Designing a minibinder for the probable Fe(2+)-trafficking protein

A phenylalanine on a loop is the landmark of this site on the probable Fe(2+)-trafficking protein, which also includes a helical face and a proline-rich loop.

Target sequence: MARRIICAKLGIEADGLDAPPFPGPQGQRIFEHVSKEAWQDWLKLQTMLINEHRLTPFEASARKFLEQEREKFLFGGGTSTPQGYVPPRS

Starting binder, 92 residues: MSKKVDRFLKRFAKRIKELEKEGKLPKSAKALIKIAIKFLLEIRDEGLSDEEEGEIIQGILAYLQAKYPDVFGPKSHEEFAKMYMEAVKENQ

A model of the two together, with the target as the first chain:
Amino acid sequence: MARRIICAKLGIEADGLDAPPFPGPQGQRIFEHVSKEAWQDWLKLQTMLINEHRLTPFEASARKFLEQEREKFLFGGGTSTPQGYVPPRS
Amino acid sequence: MSKKVDRFLKRFAKRIKELEKEGKLPKSAKALIKIAIKFLLEIRDEGLSDEEEGEIIQGILAYLQAKYPDVFGPKSHEEFAKMYMEAVKENQ
Repeated sequence: MARRIICAKLGIEADGLDAPPFPGPQGQRIFEHVSKEAWQDWLKLQTMLINEHRLTPFEASARKFLEQEREKFLFGGGTSTPQGYVPPRS
Repeated sequence: MSKKVDRFLKRFAKRIKELEKEGKLPKSAKALIKIAIKFLLEIRDEGLSDEEEGEIIQGILAYLQAKYPDVFGPKSHEEFAKMYMEAVKENQ
């Protein structure tokens, strides 16, 4: 049986990932808080979004859009409000 | 900055495009993973932060799943993670 975590998406205890899906702080956060089931559901949704919006993941705007959609899907829009808005790079 | 990430991802795209053009692009998840890992190991020597590497990996895997959904699905991401972790350990 894999490690057990409280899945942020499902709101219940579930099997976690075996390793971070990618290096860096976001990969670690997903490893710690997102179940294998929820992660696979996100990967399916990500592909649908790419196809529906004709995105190319090689472009920064597409990756930013997908990152924002991932955040909403996995960690919800049910929280009150994130305090830190990071302004654009200008 | 995402500009370095953009340049590496475009380089990956060129490599994939050349393989398709030559009829050499493999039709299996494991083969696609090996191409991605080889590319990632090559660019690791060019000085990437963990954040930059993660962003590149995300772009590569999202591209592969969207373009080759019949052979590269969500399960392939897990296989990639295991194989990449092993490959990095062997090169340390």

All structures and outcomes here are computed, and none has been confirmed by experiment. Each variant is compared with the parent sequence, the best design so far, and its mutations are carried forward only where stated. Residues belong to the binder unless assigned to the target.

1. Is the variant with Asp6 to Lys, His77 to Gln and Glu78 to Asp predicted to strengthen or weaken binding? Result: predicted to weaken it greatly. Position 6 loses its salt bridge to target Arg63, as does Glu55, and the shorter Asp78 no longer pairs with target Lys36. Gln77 still rests on target Leu43, so the lost charge pairs are the likelier cause.

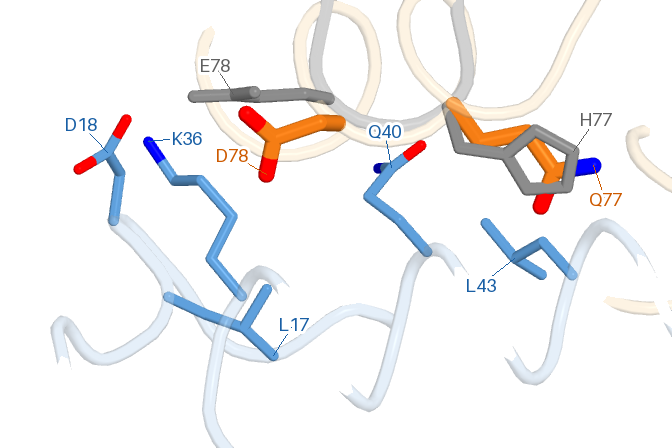
Glu78 to Asp and His77 to Gln near target Lys36, Gln40 and Leu43, with old side chains gray, new ones orange and target residues blue. These views use one predicted model apiece and draw its polar contacts as dashes; a bond that most other predictions lack is treated as absent in the text.

2. Are Asp6 to Lys, His77 to Gln and Glu78 to Thr together positive, negative or null for predicted affinity? Result: negative, most likely. Positions 6 and 78 again lose their salt bridges. Only residue 78 differs from variant 1, so threonine appears less costly there than aspartate.

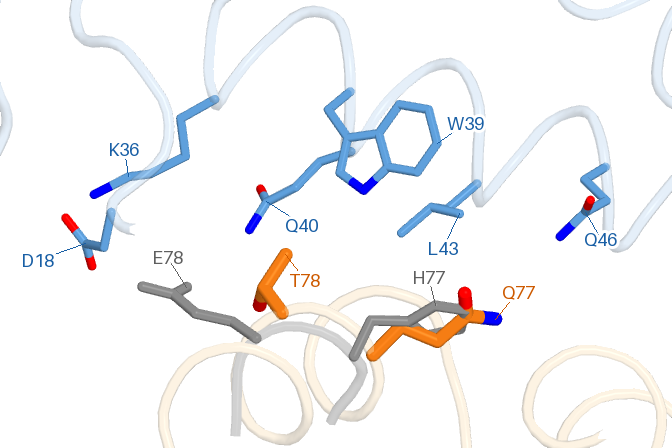
Glu78 to Thr and His77 to Gln near target Lys36, Trp39 and Leu43.

3. Is Ala66 to Gln expected to bind better, worse or the same as the parent sequence? Result: worse. Glutamine keeps alanine's contact with target Ile50, reaches target Pro57 and hydrogen bonds to the backbone of target Leu55. However, Gln65 loses its hydrogen bond to the backbone of target Leu43, suggesting that the added bulk disturbs its neighbour.

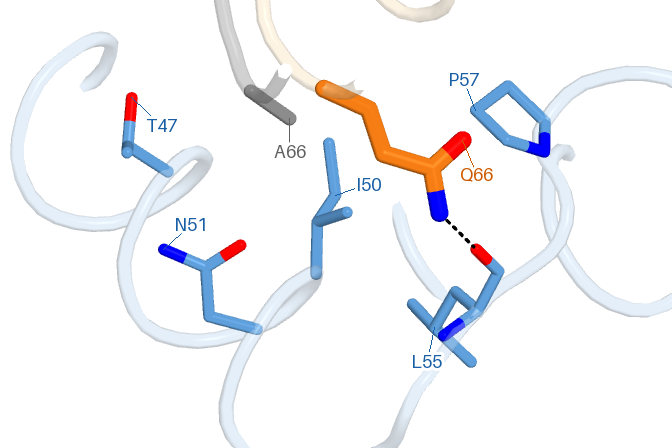
Ala66 to Gln beside target Ile50, Leu55 and Pro57.

4. Do Asp6 to Glu, Glu53 to Leu and His77 to Phe improve or worsen modelled binding? Result: they worsen it sharply. Phe77 stays against target Leu43, but positions 6 and 53 let go of target Arg63 and Pro23. The binder shifts, taking Leu9 and Ala13 off target Phe58. No single mutation can be blamed.

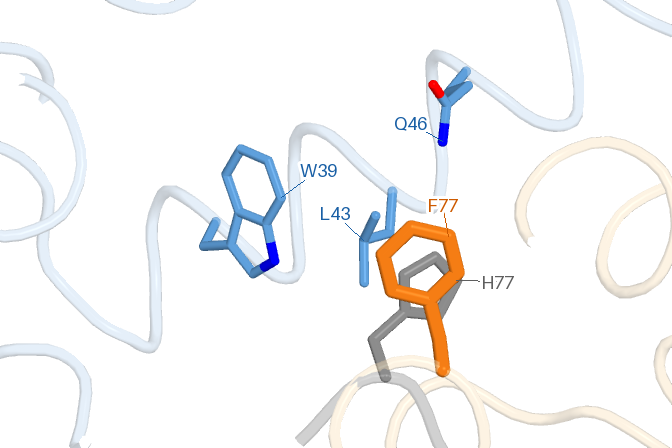
His77 to Phe near target Trp39, Leu43 and Gln46.

5. Are Asp6 to Gly, Gly54 to Lys and Glu55 to Lys predicted to strengthen or weaken binding? Result: predicted to weaken it greatly. The binder cannot be placed reliably, so its new contacts are unknown. Both acidic partners of target Arg63 are gone, and a lysine facing that arginine plausibly repels it.

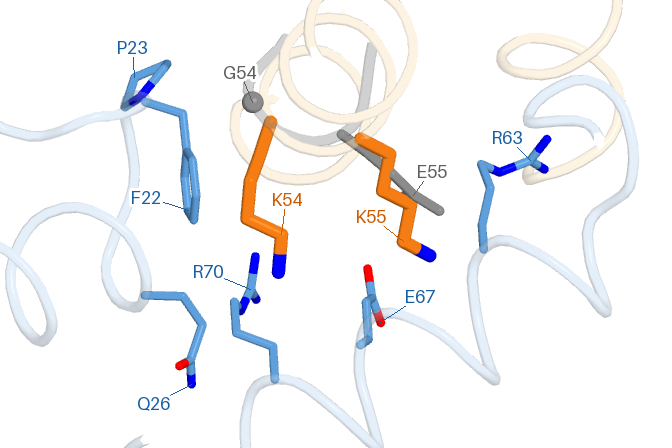
Gly54 to Lys and Glu55 to Lys with target Phe22, Pro23 and Arg63.

6. Is Asp50 to Ala positive, negative or null for predicted affinity? Result: negative, most likely. Either side chain only grazes target Pro23 and Gly24, so local contacts do not explain the drop. Farther away, the salt bridges from Glu55 to target Arg63 and from Glu78 to target Lys36 disappear.

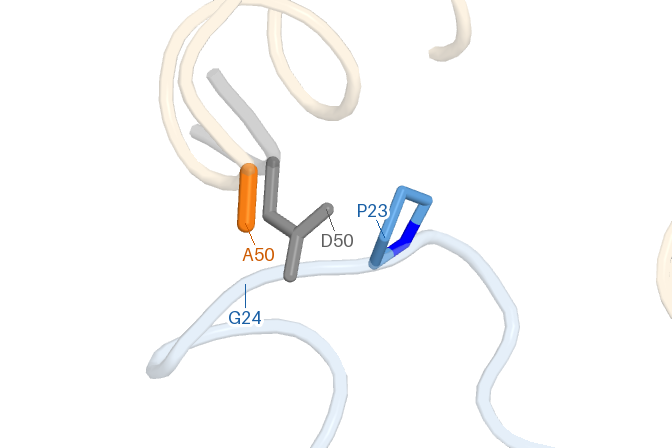
Asp50 to Ala beside target Pro23 and Gly24.

7. Is the variant with Arg44 to Lys, Glu53 to Leu and Ala66 to Ile expected to bind better, worse or the same? Result: far worse. The binder moves, position 53 leaves target Pro23, and position 66 trades target Ile50 for target Thr47. Position 44 has no lasting contact either way. As in variant 3, a larger residue at 66 may fit poorly.

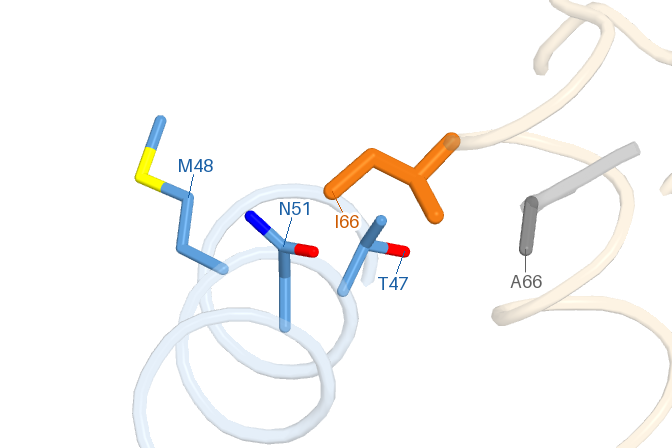
Ala66 to Ile near target Thr47, Met48 and Asn51, with the old binder overlaid on the new pose.

8. Does Ala13 to Ile improve or worsen modelled binding? Result: it worsens it. Alanine lies against target Phe58, whereas isoleucine finds no stable partner. The binder repositions, and Asp6 and Leu9 lose their contacts too, perhaps because a branched side chain cannot fit the original arrangement.

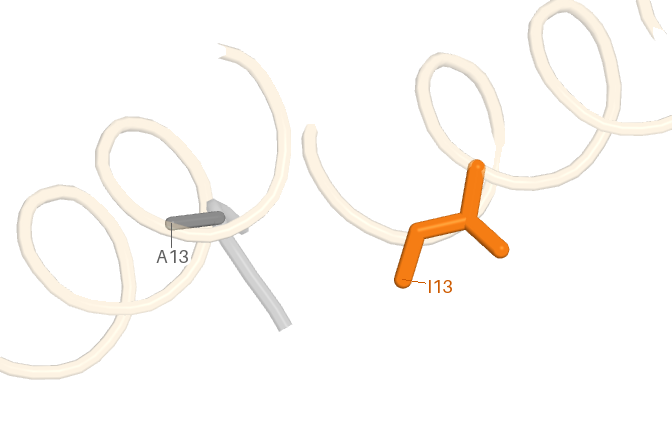
Ala13 to Ile, with the old binder overlaid on the new pose and no target residue near enough to draw.

9. Are Tyr63 to Phe, His77 to Gln and Glu78 to Asp predicted to strengthen or weaken binding? Result: predicted to weaken it greatly. Positions 63 and 77 keep their contacts with target Phe58 and Leu43. Asp78 again fails to pair with target Lys36, and Glu55 loses its bridge to target Arg63, which may account for the decline.

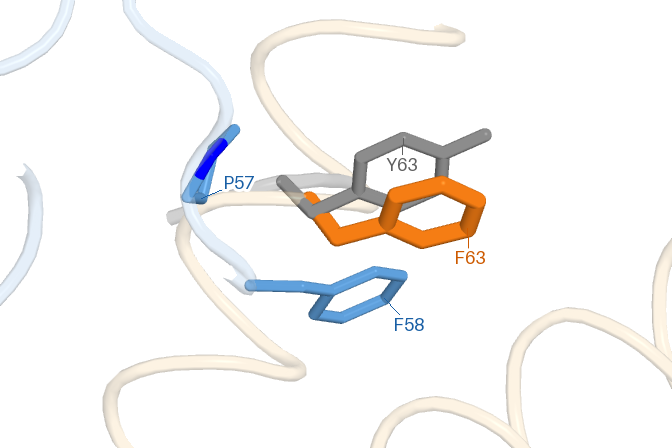
Tyr63 to Phe beside target Pro57 and Phe58.

10. Are Asp50 to Glu, Glu51 to Leu and Tyr63 to Gly positive, negative or null for predicted affinity? Result: negative, most likely. Glu50 settles onto target Pro23, which Leu51 merely brushes. Glycine has no side chain to replace the ring that met target Phe58, and as the binder shifts, Asp6 and Leu9 lose their partners. These losses seem to outweigh the gains.

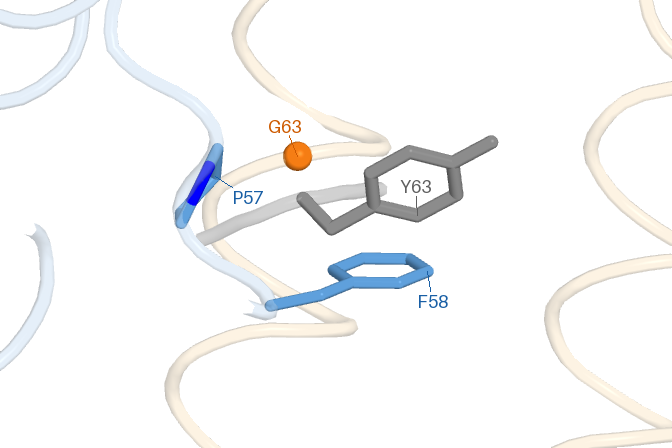
Tyr63 to Gly beside target Pro57 and Phe58.

11. Is the variant with Pro26 to Ser, Phe39 to Ile and Tyr63 to Gln expected to bind better, worse or the same? Result: better. The binder shifts so that Leu32, Ile35 and the new Ile39, all on helix 2, gather around target Phe58. Leu9 leaves that ring, and Asp6 gives up its salt bridge. Gln63 keeps target Phe58 and adds target Pro57, while position 26 remains without a lasting contact. An aliphatic cradle plausibly shields the ring from water, though no mutation can be credited alone. This variant becomes the parent sequence.

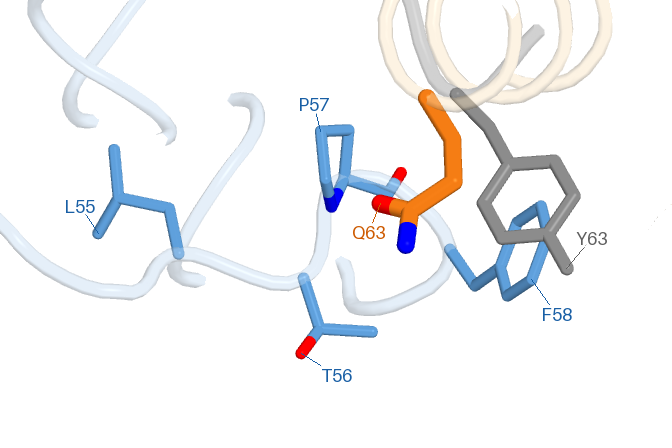
Tyr63 to Gln near target Thr56, Pro57 and Phe58.

12. Do Gln63 to Tyr, Lys75 to Ser and Met85 to Ile improve or worsen modelled binding? Result: they worsen it. Tyr63 adds contacts with target Ile50 and Thr56, and positions 75 and 85 keep the same neighbours. Ala62 slips off target Pro57 and Glu55 stops lying against target Arg63, but the contacts offer no clear explanation.

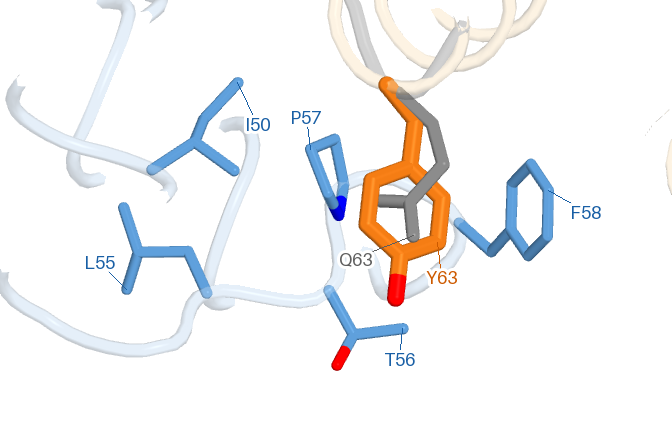
Gln63 to Tyr near target Ile50, Thr56, Pro57 and Phe58.

13. Are Pro74 to Phe, His77 to Gln and Glu78 to Asp predicted to strengthen or weaken binding? Result: predicted to weaken it. Phe74 meets target Leu43 and Lys44 as proline does, but Gln77 only skims that leucine. Asp78 loses glutamate's contact with target Trp39 and its hydrogen bond to target Gln40, again suggesting too short a reach.

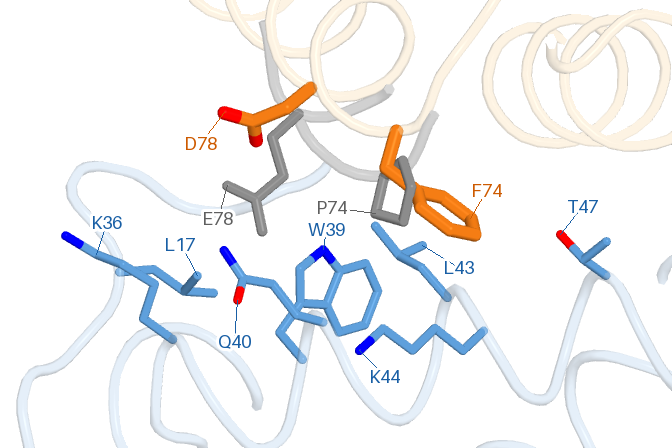
Pro74 to Phe and Glu78 to Asp near target Trp39, Gln40, Leu43 and Lys44.

14. Is Pro74 to Val positive, negative or null for predicted affinity? Result: positive, most likely. On helix 4, valine retains target Leu43 and Lys44 and adds target Gln40. Glu78 also closes against that glutamine and regains its salt bridge to target Lys36. A compact hydrophobic residue without proline's backbone constraint may seat the helix better. Val74 joins the parent sequence.

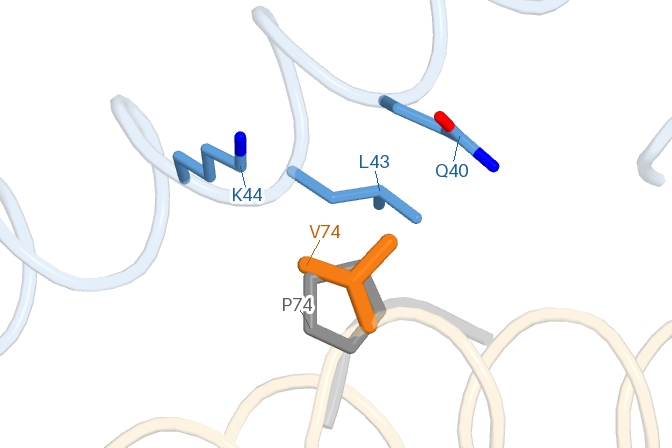
Pro74 to Val beside target Gln40, Leu43 and Lys44.

15. Is the variant with Ile35 to Val, Glu78 to Asp and Met85 to Glu expected to bind better, worse or the same? Result: far worse. Val35 still touches target Phe58, but Asp78 loses the bonds to target Lys36 and Gln40. Met85 lies across target Pro20, Pro21, Phe22 and Pro23, whereas Glu85 meets only target Ala19. That nonpolar loop probably disfavors a charge.

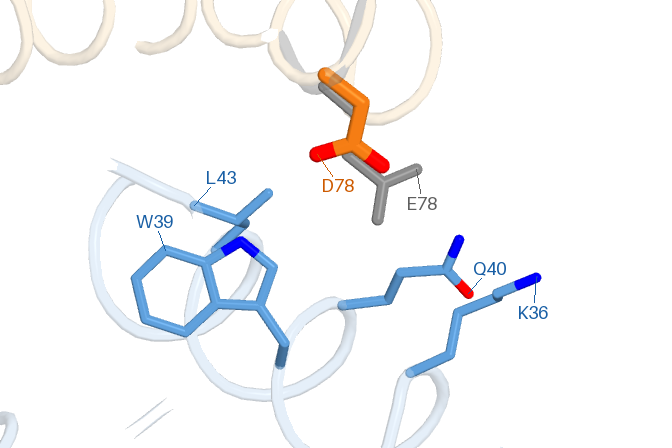
Glu78 to Asp near target Lys36, Trp39 and Gln40.

16. Do Ile60 to Phe, Gln63 to Ser and Gln65 to Tyr improve or worsen modelled binding? Result: they worsen it sharply. No trustworthy arrangement emerges, so any reason is tentative. In the parent sequence, Ile60 and Gln63 contact target Phe58, and Gln65 hydrogen bonds to target Thr47 and the backbone of target Leu43. Tyrosine is unlikely to reproduce that amide's geometry.

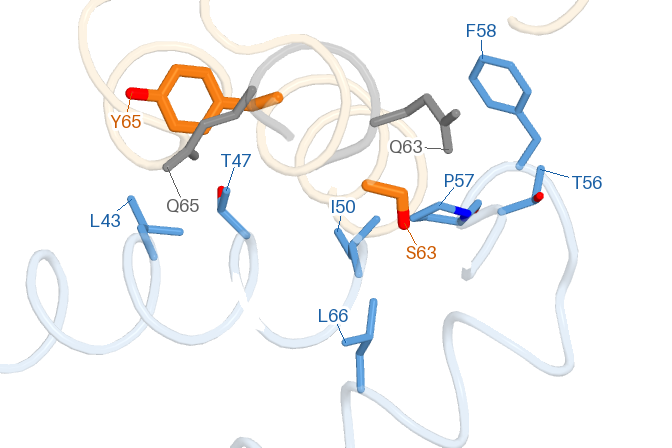
Gln63 to Ser and Gln65 to Tyr, overlaid on the earlier design's pose, with target Leu43, Thr47, Pro57 and Phe58.

17. Is Glu55 to Tyr predicted to strengthen or weaken binding? Result: predicted to weaken it greatly. Tyrosine leans on target Glu67 and hydrogen bonds to it, but the salt bridge to target Arg63 is lost. Leu32 and Ile35 also leave target Phe58, suggesting that the charge pair helps hold the binder in place.

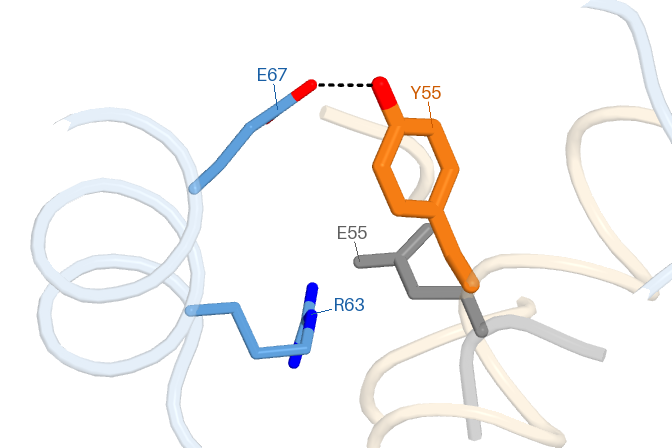
Glu55 to Tyr near target Arg63 and Glu67.

The best design overall is variant 14, carrying Pro26 to Ser, Phe39 to Ile, Tyr63 to Gln and Pro74 to Val. It is predicted to bind far better than the starting design, and its interface is modelled with confidence.

Final sequence: MSKKVDRFLKRFAKRIKELEKEGKLSKSAKALIKIAIKILLEIRDEGLSDEEEGEIIQGILAQLQAKYPDVFGVKSHEEFAKMYMEAVKENQ

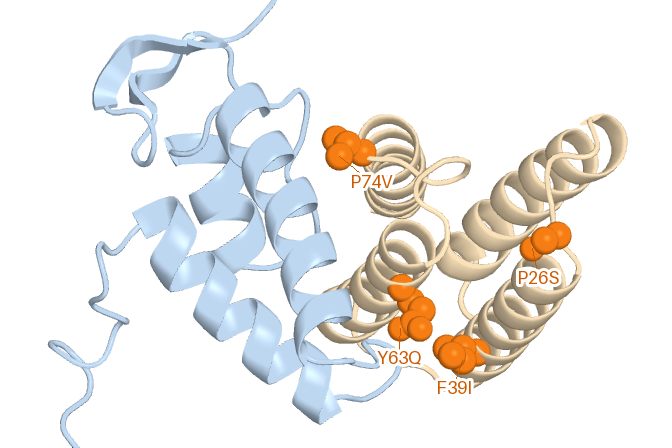
The final complex, with the target pale blue, the binder pale orange and side chains that differ from the start as orange spheres.

The predictions favor a binder that covers the target's nonpolar patches. Aliphatic residues at 32, 35, 39 and 60 surround target Phe58, with glutamine alongside at 63. Methionine at 85 spans the target's proline-rich loop, while a small alanine at 66 and a compact valine at 74 fit its helical face.

They also favor well-placed polar partners: glutamate at 55 for target Arg63, glutamate at 78 for target Lys36 and Gln40, and glutamine at 65 for target Thr47 and the backbone of target Leu43. They argue against removing the acid at 50 or 55 and against enlarging position 66 or, in the starting pose, position 13. Aspartate at 78 and glutamate at 85 also look unfavorable, although both appear only alongside other mutations.